Reshaping a nanobody against a clostridial acyl carrier protein

The starting design is a nanobody that rests all three of its complementarity-determining regions (CDRs) on a largely helical face of its target, an acyl carrier protein from Clostridia. All structures and binding outcomes described here are computed predictions, with no affinity measurements behind them.

Target sequence: MMFEKIVDKLSEYLKVDKSAITMDTNIRTDLGADSLTVVELLFALEQEYGITIPDDVVESLETVGSLVEYLEKVVK

Starting nanobody: EVQLVESGGGLVQAGGSLRLSCAASGFPVSDAYTYWYRQAPGKEREWVAAIARIGMTNYADSVKGRFTISRDNSKNTVYLQMNSLKPEDTAVYYCNVLILDPDGNVVSYWGQGTQVTVSS

In silico complex, binder last:
């Protein structure tokens, strides 16, 4: 459920094929996101789910899977 | 030199409309993630709207359906169209941009603000 929602958001912001994205996909190196794209994406997710993602979590995010796992913890 | 100049504020009656402009220089607005914030006297600054580099928009719940953020790359300007204004919308409105510096780091710039006053 959360994986599919994040993949949808990623495909919108990065114009990538959803079918190529897995839990192990690296957001920066595999999908080519720059630091500003990461900010844009995370802000959109924060507004959609009414959450705030701490800077230390942002800095440690590497894969789609790590983002999915974090959001599953904090979003009801 | 990066500069942001807000304009279009003023006094308007409740139910009225205003369009704010954020004219940018020193970078193309198409390269920026642009926000509008507002701050009423005695209150914390509040996010209002955002437009991403690829054009995706987001709005605070309090303004959704009434405000529209847009961008005109040919004029290097971001707009905030504010309709159905309420006294609660009274604030100084600021534009804020995030851009990448040459090293790929995110840097932030703010304008000076433009006053919007909505009378009942």
């Amino acid at each position: 459920m959360m994986f599919e929602k994040i993949v949808d958001k990623l495909s919108e912001y990065l114009k990538v094929d959803k079918s190529a994205i897995t839990m192990d996909t690296n957001i920066r190196t595999d999908l080519g996101a720059d630091s500003l794209t990461v900010v844009e994406l995370l802000f959109a997710l924060e507004q959609e789910y009414g959450i705030t993602i701490p800077d230390d979590v942002v800095e440690s995010l590497e894969t789609v899977g790590s983002l999915v796992e974090y959001l599953e913890k904090v979003v009801k | 030199e990066v500069q942001l100049v807000e304009s279009g504020g003023g006094l308007v009656q409740a139910g009225g409309s205003l369009r704010l402009s954020c004219a940018a220089s020193g970078f193309p607005v198409s390269d920026a993630y642009t926000y509008w914030y507002r701050q009423a006297p005695g209150k914390e600054r509040e996010w209002v709207a955002a437009i991403a580099r690829i054009g995706m928009t987001n709005y605070a719940d309090s303004v959704k359906g009434r405000f529209t953020i847009s961008r005109d790359n040919s004029k290097n300007t971001v707009y905030l169209q504010m309709n159905s204004l309420k006294p609660e919308d009274t604030a100084v409105y600021y534009c804020n941009v995030l851009i990448l510096d040459p090293d790929g780091n995110v840097v932030s710039y703010w304008g000076q603000g433009t006053q919007v006053t909505v009378s009942s």

Residues are numbered sequentially along each chain, not by an antibody scheme. Tyr33 of CDR1 lies across target Leu36, Val39, Glu40 and Phe43, while the binder's Tyr35 and framework Trp47 also meet that phenylalanine. In CDR2, Arg53 forms salt bridges with target Asp34 and Glu40, and Ile54 and Met56 reach target Tyr13. Leu98, Leu100 and Val106 of CDR3 gather around target Leu36. Each variant carries replacements in the binder and is compared with its parent, the best design so far.

Replacing Met56 with Leu in CDR2 improves predicted binding. Both side chains rest against target Glu12 and Tyr13, and binder Ala52 now also reaches that tyrosine. The less flexible leucine may help the loop settle. This variant becomes the parent.

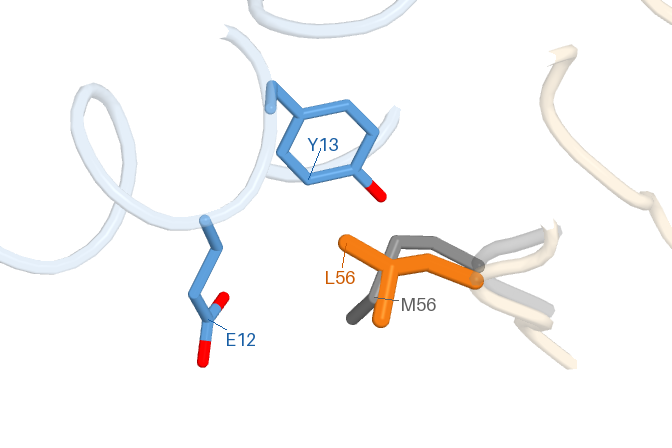
Met56 to Leu beside target Glu12 and Tyr13, with the old side chain gray, the new one orange and target residues blue. In every panel, a dashed line is a polar contact in that particular model; some don't hold up in repeat predictions, and the text doesn't count them.

With Leu56 to His and Leu100 to Tyr, predicted binding is greatly reduced. His56 keeps the same neighbors, although binder Ala52 loses target Tyr13. Tyr100 forms hydrogen bonds to target Asp34 and the backbone of Ser35 and Leu36. New hydrogen bonds evidently guarantee no gain, though neither replacement can be blamed individually.

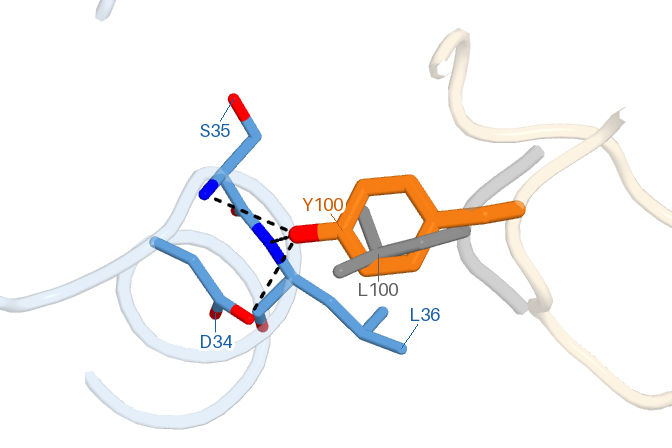
Leu100 to Tyr beside target Asp34, Ser35 and Leu36.

Ala52 to Glu, in CDR2, sharply reduces predicted binding. The glutamate forms a hydrogen bond with target Tyr13, but binder Asn58 loses its own bond to that residue, and the new negative charge lies near target Glu40. In this parent, the lost bond and the repulsion together probably outweigh the new contact.

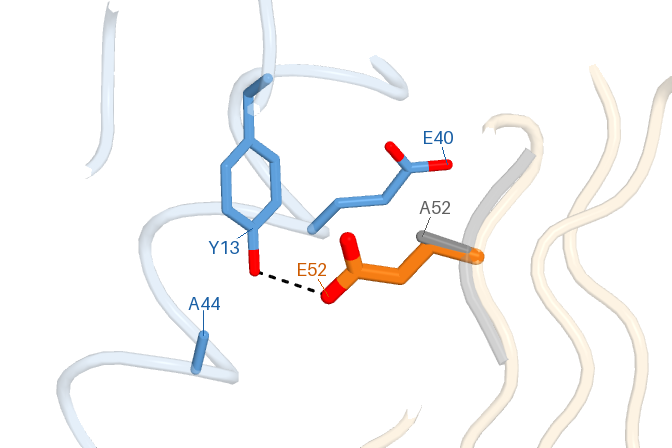
Ala52 to Glu with target Tyr13, Glu40 and Ala44.

Changing Ile99 to Val in CDR3 leaves predicted binding essentially unchanged. Either residue only grazes target Leu36, so little is at stake at the interface. The parent keeps its isoleucine.

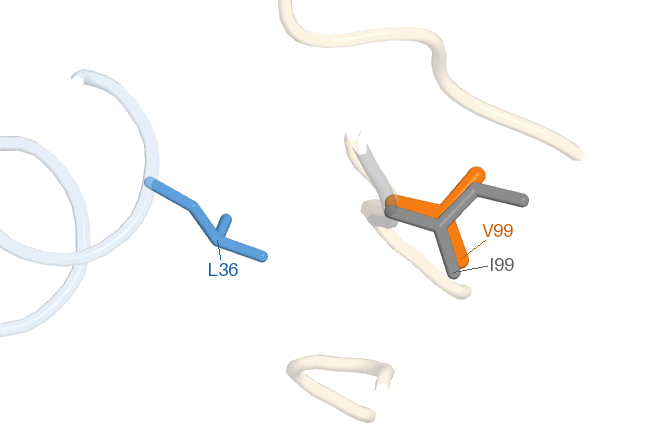
Ile99 to Val near target Leu36.

When Ala52 to Ser is paired with Leu100 to Val, predicted binding is strongly reduced. Ser52 hardly reaches target Tyr13 and Glu40, and the shorter Val100 keeps target Leu36 but gives up Asp34. Binder Tyr33 also loses target Phe43, and binder Arg53 its backbone hydrogen bond to target Glu40, suggesting a wider loosening.

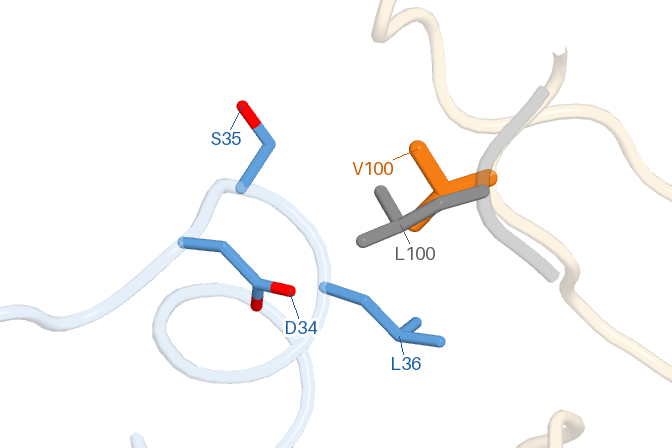
Leu100 to Val beside target Asp34, Ser35 and Leu36.

A variant combining Tyr33 to Leu, Tyr35 to Met, Leu56 to Val and Leu100 to Ile has about the same predicted binding as the parent. Of their former target partners, position 33 retains only Glu40 and position 100 only Asp34, while positions 35 and 56 keep theirs. The contacts do not explain why the sparser packing is tolerated. The parent stays.

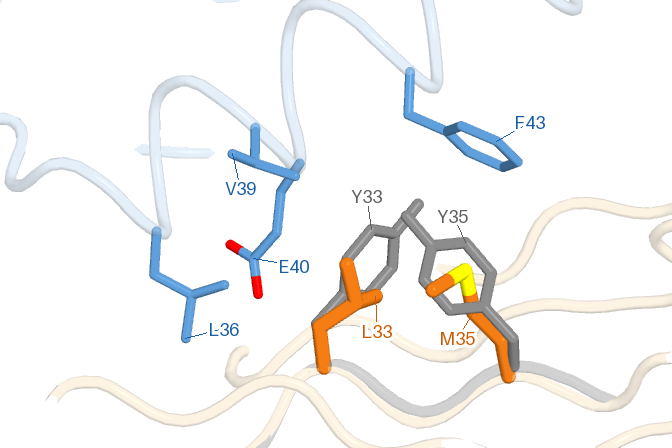
Tyr33 to Leu and Tyr35 to Met facing target Leu36, Val39, Glu40 and Phe43.

Made alone, Tyr33 to Leu leaves predicted binding roughly unchanged. Leucine covers target Leu36 and Glu40 but not Val39 or Phe43, and binder Leu98 loses its contact with target Leu36. The ring's wider reach thus appears dispensable, though the replacement is not kept.

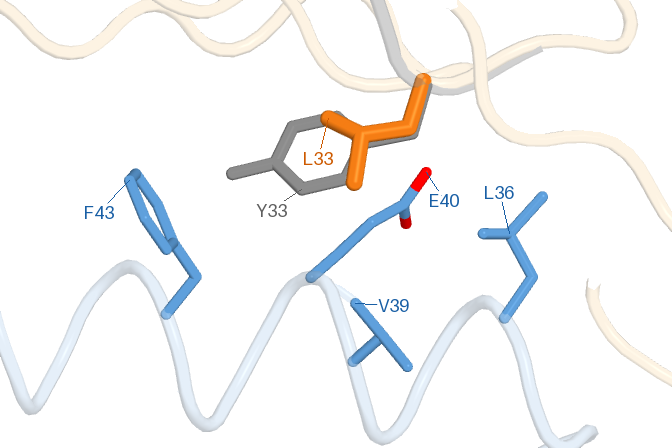
Tyr33 to Leu facing target Leu36, Val39, Glu40 and Phe43.

Together, Tyr33 to Leu, Ala52 to Thr, Ile54 to Pro and Val106 to Ile reduce predicted binding. Ile106 adds target Val39, but CDR2 gives up contacts: position 52 leaves target Tyr13, Asn58 loses its hydrogen bond there, and position 54 leaves target Lys15, its partner in this parent. Since Leu33 alone is neutral, the disturbed CDR2 is a plausible cause.

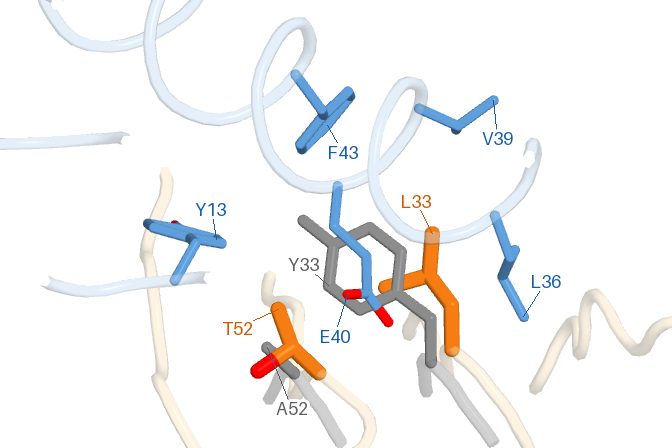
Tyr33 to Leu and Ala52 to Thr with target Tyr13, Leu36, Val39, Glu40 and Phe43.

For Ala52 to Pro with Val106 to Thr, predicted binding is greatly reduced. Thr106 trades packing against target Ser35 and Leu36 for a hydrogen bond to the serine, which the backbone of binder Gly104 also engages. Binder positions 52 and 58 both lose target Tyr13. The new polar contacts apparently cannot repay these losses.

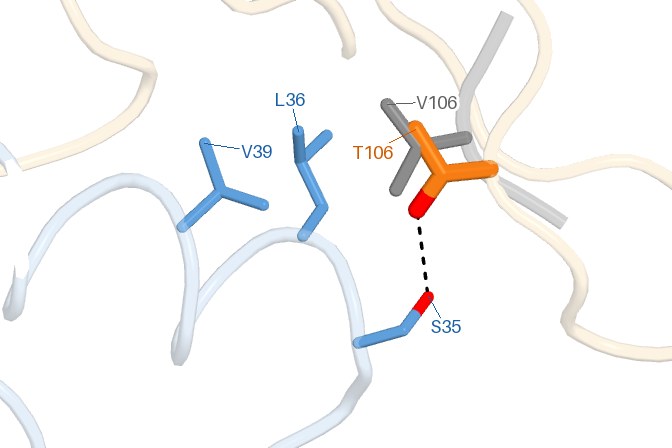
Val106 to Thr beside target Ser35, Leu36 and Val39.

With Tyr35 to Leu and Leu56 to Ser, predicted binding is improved. Leu35 still offers a nonpolar surface to target Phe43. Ser56 stays against target Glu12 and Tyr13 and adds a hydrogen bond to the glutamate, a natural partner for a hydroxyl group. Either replacement could supply the gain, and both pass into the new parent.

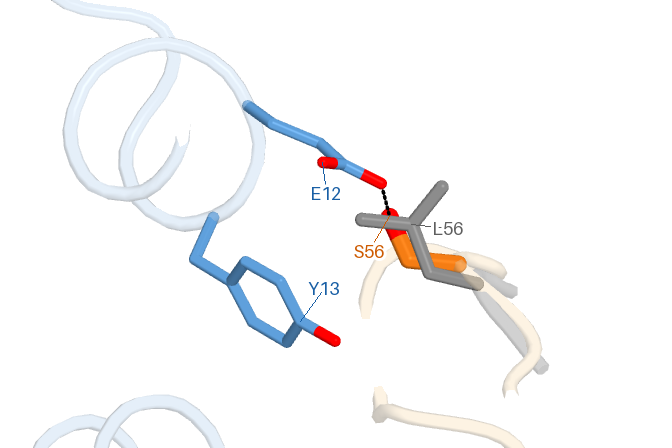
Leu56 to Ser beside target Glu12 and Tyr13.

Introducing Tyr33 to Leu, Leu35 to Tyr, Ser56 to Thr and Asp103 to Arg reduces predicted binding by a wide margin. Leu33 covers less surface, Tyr35 still meets target Phe43, and Thr56 bonds to the backbone of target Glu12. Position 103, in CDR3, makes no lasting contact with either side chain. Removing both recently adopted residues may account for part of the loss.

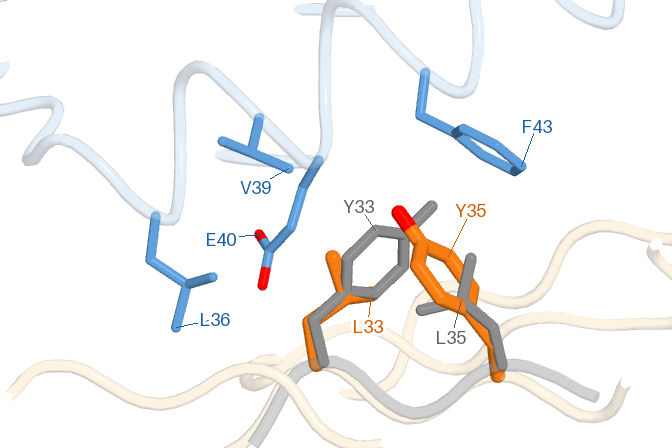
Tyr33 to Leu and Leu35 to Tyr facing target Leu36, Val39, Glu40 and Phe43.

The combination of Tyr33 to Asn, Ala52 to Lys, Ile99 to Met and Leu100 to Trp severely reduces predicted binding. This variant cannot be placed reliably on the target, so its contacts are unknown. Altering packing residues in all three loops at once may be more than the interface can accommodate.

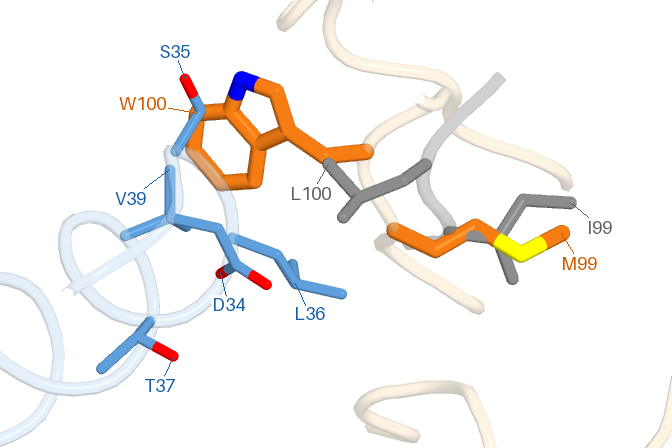
Leu100 to Trp and Ile99 to Met, laid onto the parent's pose, near target Asp34, Ser35, Leu36, Thr37 and Val39.

After Arg53 to Tyr and Asn58 to Arg, both in CDR2, predicted binding is greatly reduced. Tyr53 forms hydrogen bonds with target Asp34 and Thr37 but, being neutral, cannot maintain the salt bridges to Asp34 and Glu40. Arg58 pairs with target Glu12 yet lies near the positive target Lys9, and binder Ser56 loses its packing. The missing salt bridges are a likely cause, although their effect is not isolated.

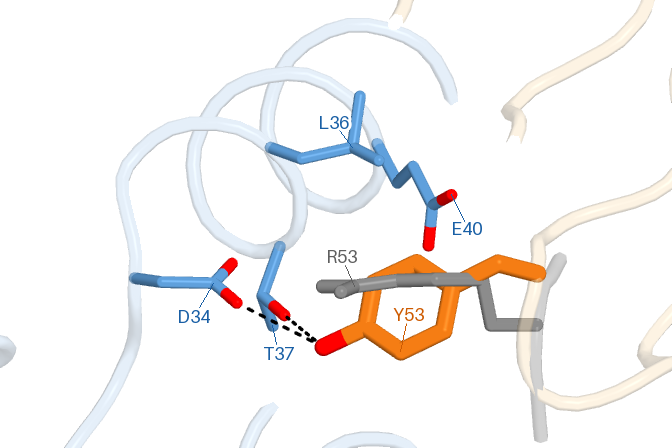
Arg53 to Tyr among target Asp34, Leu36, Thr37 and Glu40.

Pairing Tyr33 to Glu with Leu100 to Val reduces predicted binding. Glu33 abandons the hydrophobic target residues Leu36, Val39 and Phe43 and sits against Glu40, which shares its charge. Val100 again loses target Asp34. Repulsion and lost packing may both contribute.

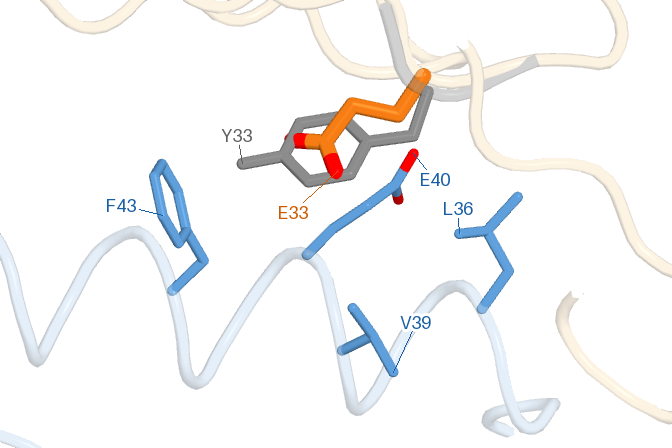
Tyr33 to Glu facing target Leu36, Val39, Glu40 and Phe43.

With Leu100 to Thr, predicted binding is practically unchanged. The smaller threonine only brushes target Asp34 and Leu36, so leucine's closer contact seems to contribute little. The parent is retained.

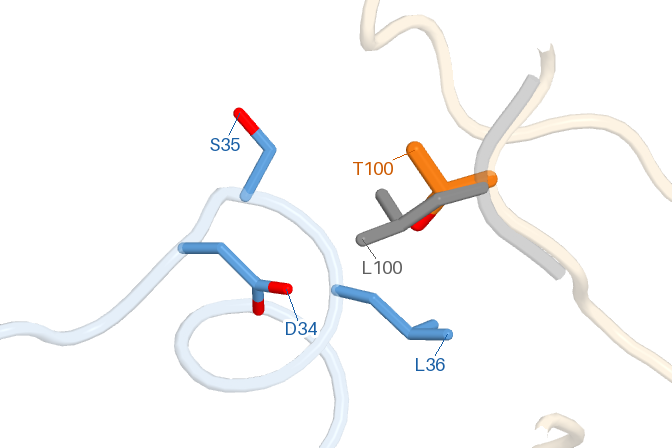
Leu100 to Thr beside target Asp34, Ser35 and Leu36.

Tyr33 to Ile sharply reduces predicted binding. Isoleucine keeps target Leu36, Val39 and Glu40 and loses Phe43, while binder Leu98 leaves target Leu36. Yet Leu33 incurs both losses harmlessly in the earlier parent. Isoleucine branches closer to the backbone and may shift the neighboring CDR2, where Ala52 and Ser56 lose packing against target Tyr13 and Glu12, respectively.

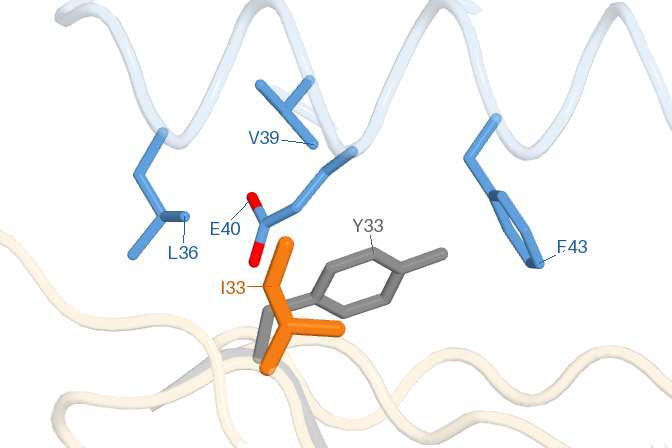
Tyr33 to Ile facing target Leu36, Val39, Glu40 and Phe43.

Together, Tyr33 to Leu, Ala52 to Glu, Asn58 to Phe and Asp103 to Arg improve predicted binding. Phe58 exchanges a hydrogen bond to target Tyr13 for packing against target Phe43, Ala44 and Gln47. Binder Ala50 gains packing against target Phe43, and binder Arg53 against target Glu40, although the binder's Ser56 and Leu98 lose theirs. Leu33 touches only target Glu40, and Arg103 has no stable partner.

Glu52, so costly on its own, still lies near target Glu40 and bonds to target Tyr13. Perhaps that bond now stands in for the asparagine's while the new ring adds nonpolar contact, but no single replacement can be credited. All four enter the new parent.

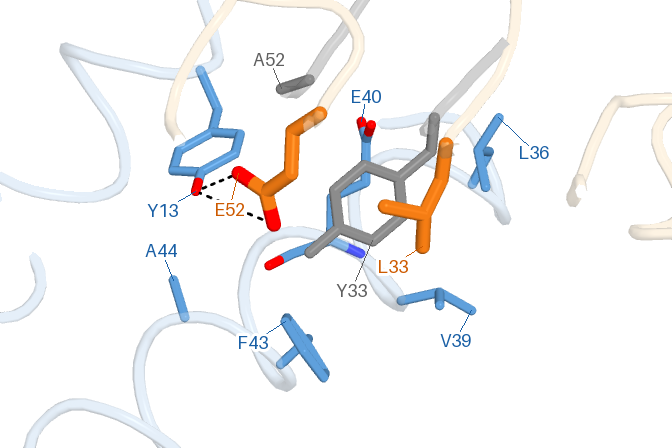
Ala52 to Glu and Tyr33 to Leu with target Tyr13, Leu36, Val39, Glu40, Phe43 and Ala44.

In a variant carrying Asp31 to Gln, Ile54 to Lys, Leu98 to Thr and Leu100 to Asp, predicted binding is reduced. Position 31, in CDR1, and position 98 make only glancing contact before and after. Lys54 gains a salt bridge to target Glu12. Asp100 bonds to the backbone of target Leu36 but approaches target Asp34, and binder Val106 shifts from target Leu36 to Val39. Repulsion between the aspartates may outweigh the gains, and the parent stands.

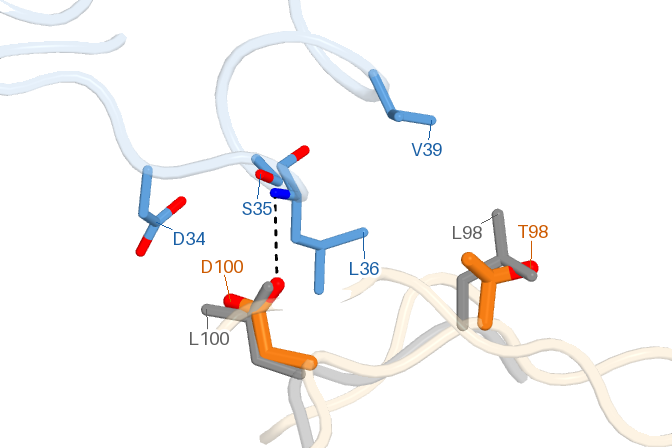
Leu100 to Asp and Leu98 to Thr beside target Asp34, Ser35, Leu36 and Val39.

The best design overall therefore carries Tyr33 to Leu, Tyr35 to Leu, Ala52 to Glu, Met56 to Ser, Asn58 to Phe and Asp103 to Arg. Its predicted binding is greatly improved over the start, and its interface is modelled with confidence.

Final nanobody: EVQLVESGGGLVQAGGSLRLSCAASGFPVSDALTLWYRQAPGKEREWVAAIERIGSTFYADSVKGRFTISRDNSKNTVYLQMNSLKPEDTAVYYCNVLILDPRGNVVSYWGQGTQVTVSS

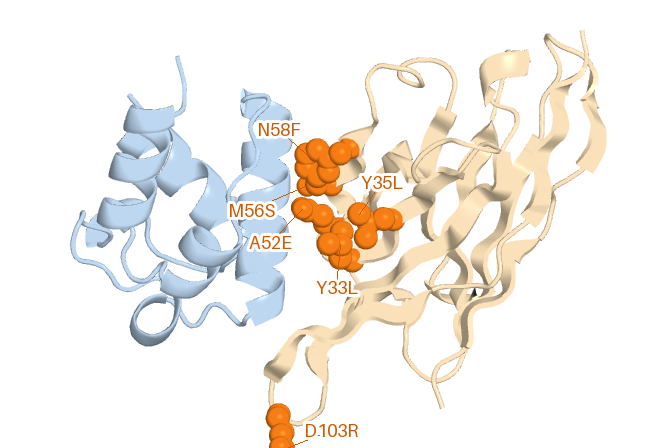
The final complex, with the target pale blue, the binder pale orange and side chains that differ from the start as orange spheres.

Against this target, the predictions favor a positive anchor surrounded by nonpolar packing. Binder Arg53 supplies the anchor, bridging target Asp34 and Glu40. The binder's Leu35, Trp47, Ala50 and Phe58 surround target Phe43, its Ile54 meets target Tyr13, and its Leu100 and Val106 cover target Leu36, although position 100 also accepts threonine. A hydrogen bond to target Tyr13, from binder Asn58 or from Glu52 alongside Phe58, recurs in the favored designs. Binder position 33 accepts tyrosine or leucine, and position 56 does well with leucine, or with serine in the company of Leu35.

The predictions disfavor isoleucine at binder position 33, as well as combinations that remove Arg53 or put an acid at 33 or 100, beside the target's own acids. Position 52 calls for particular care: alanine is the safer choice, and glutamate is favored only as part of a set that also rebuilds its surroundings.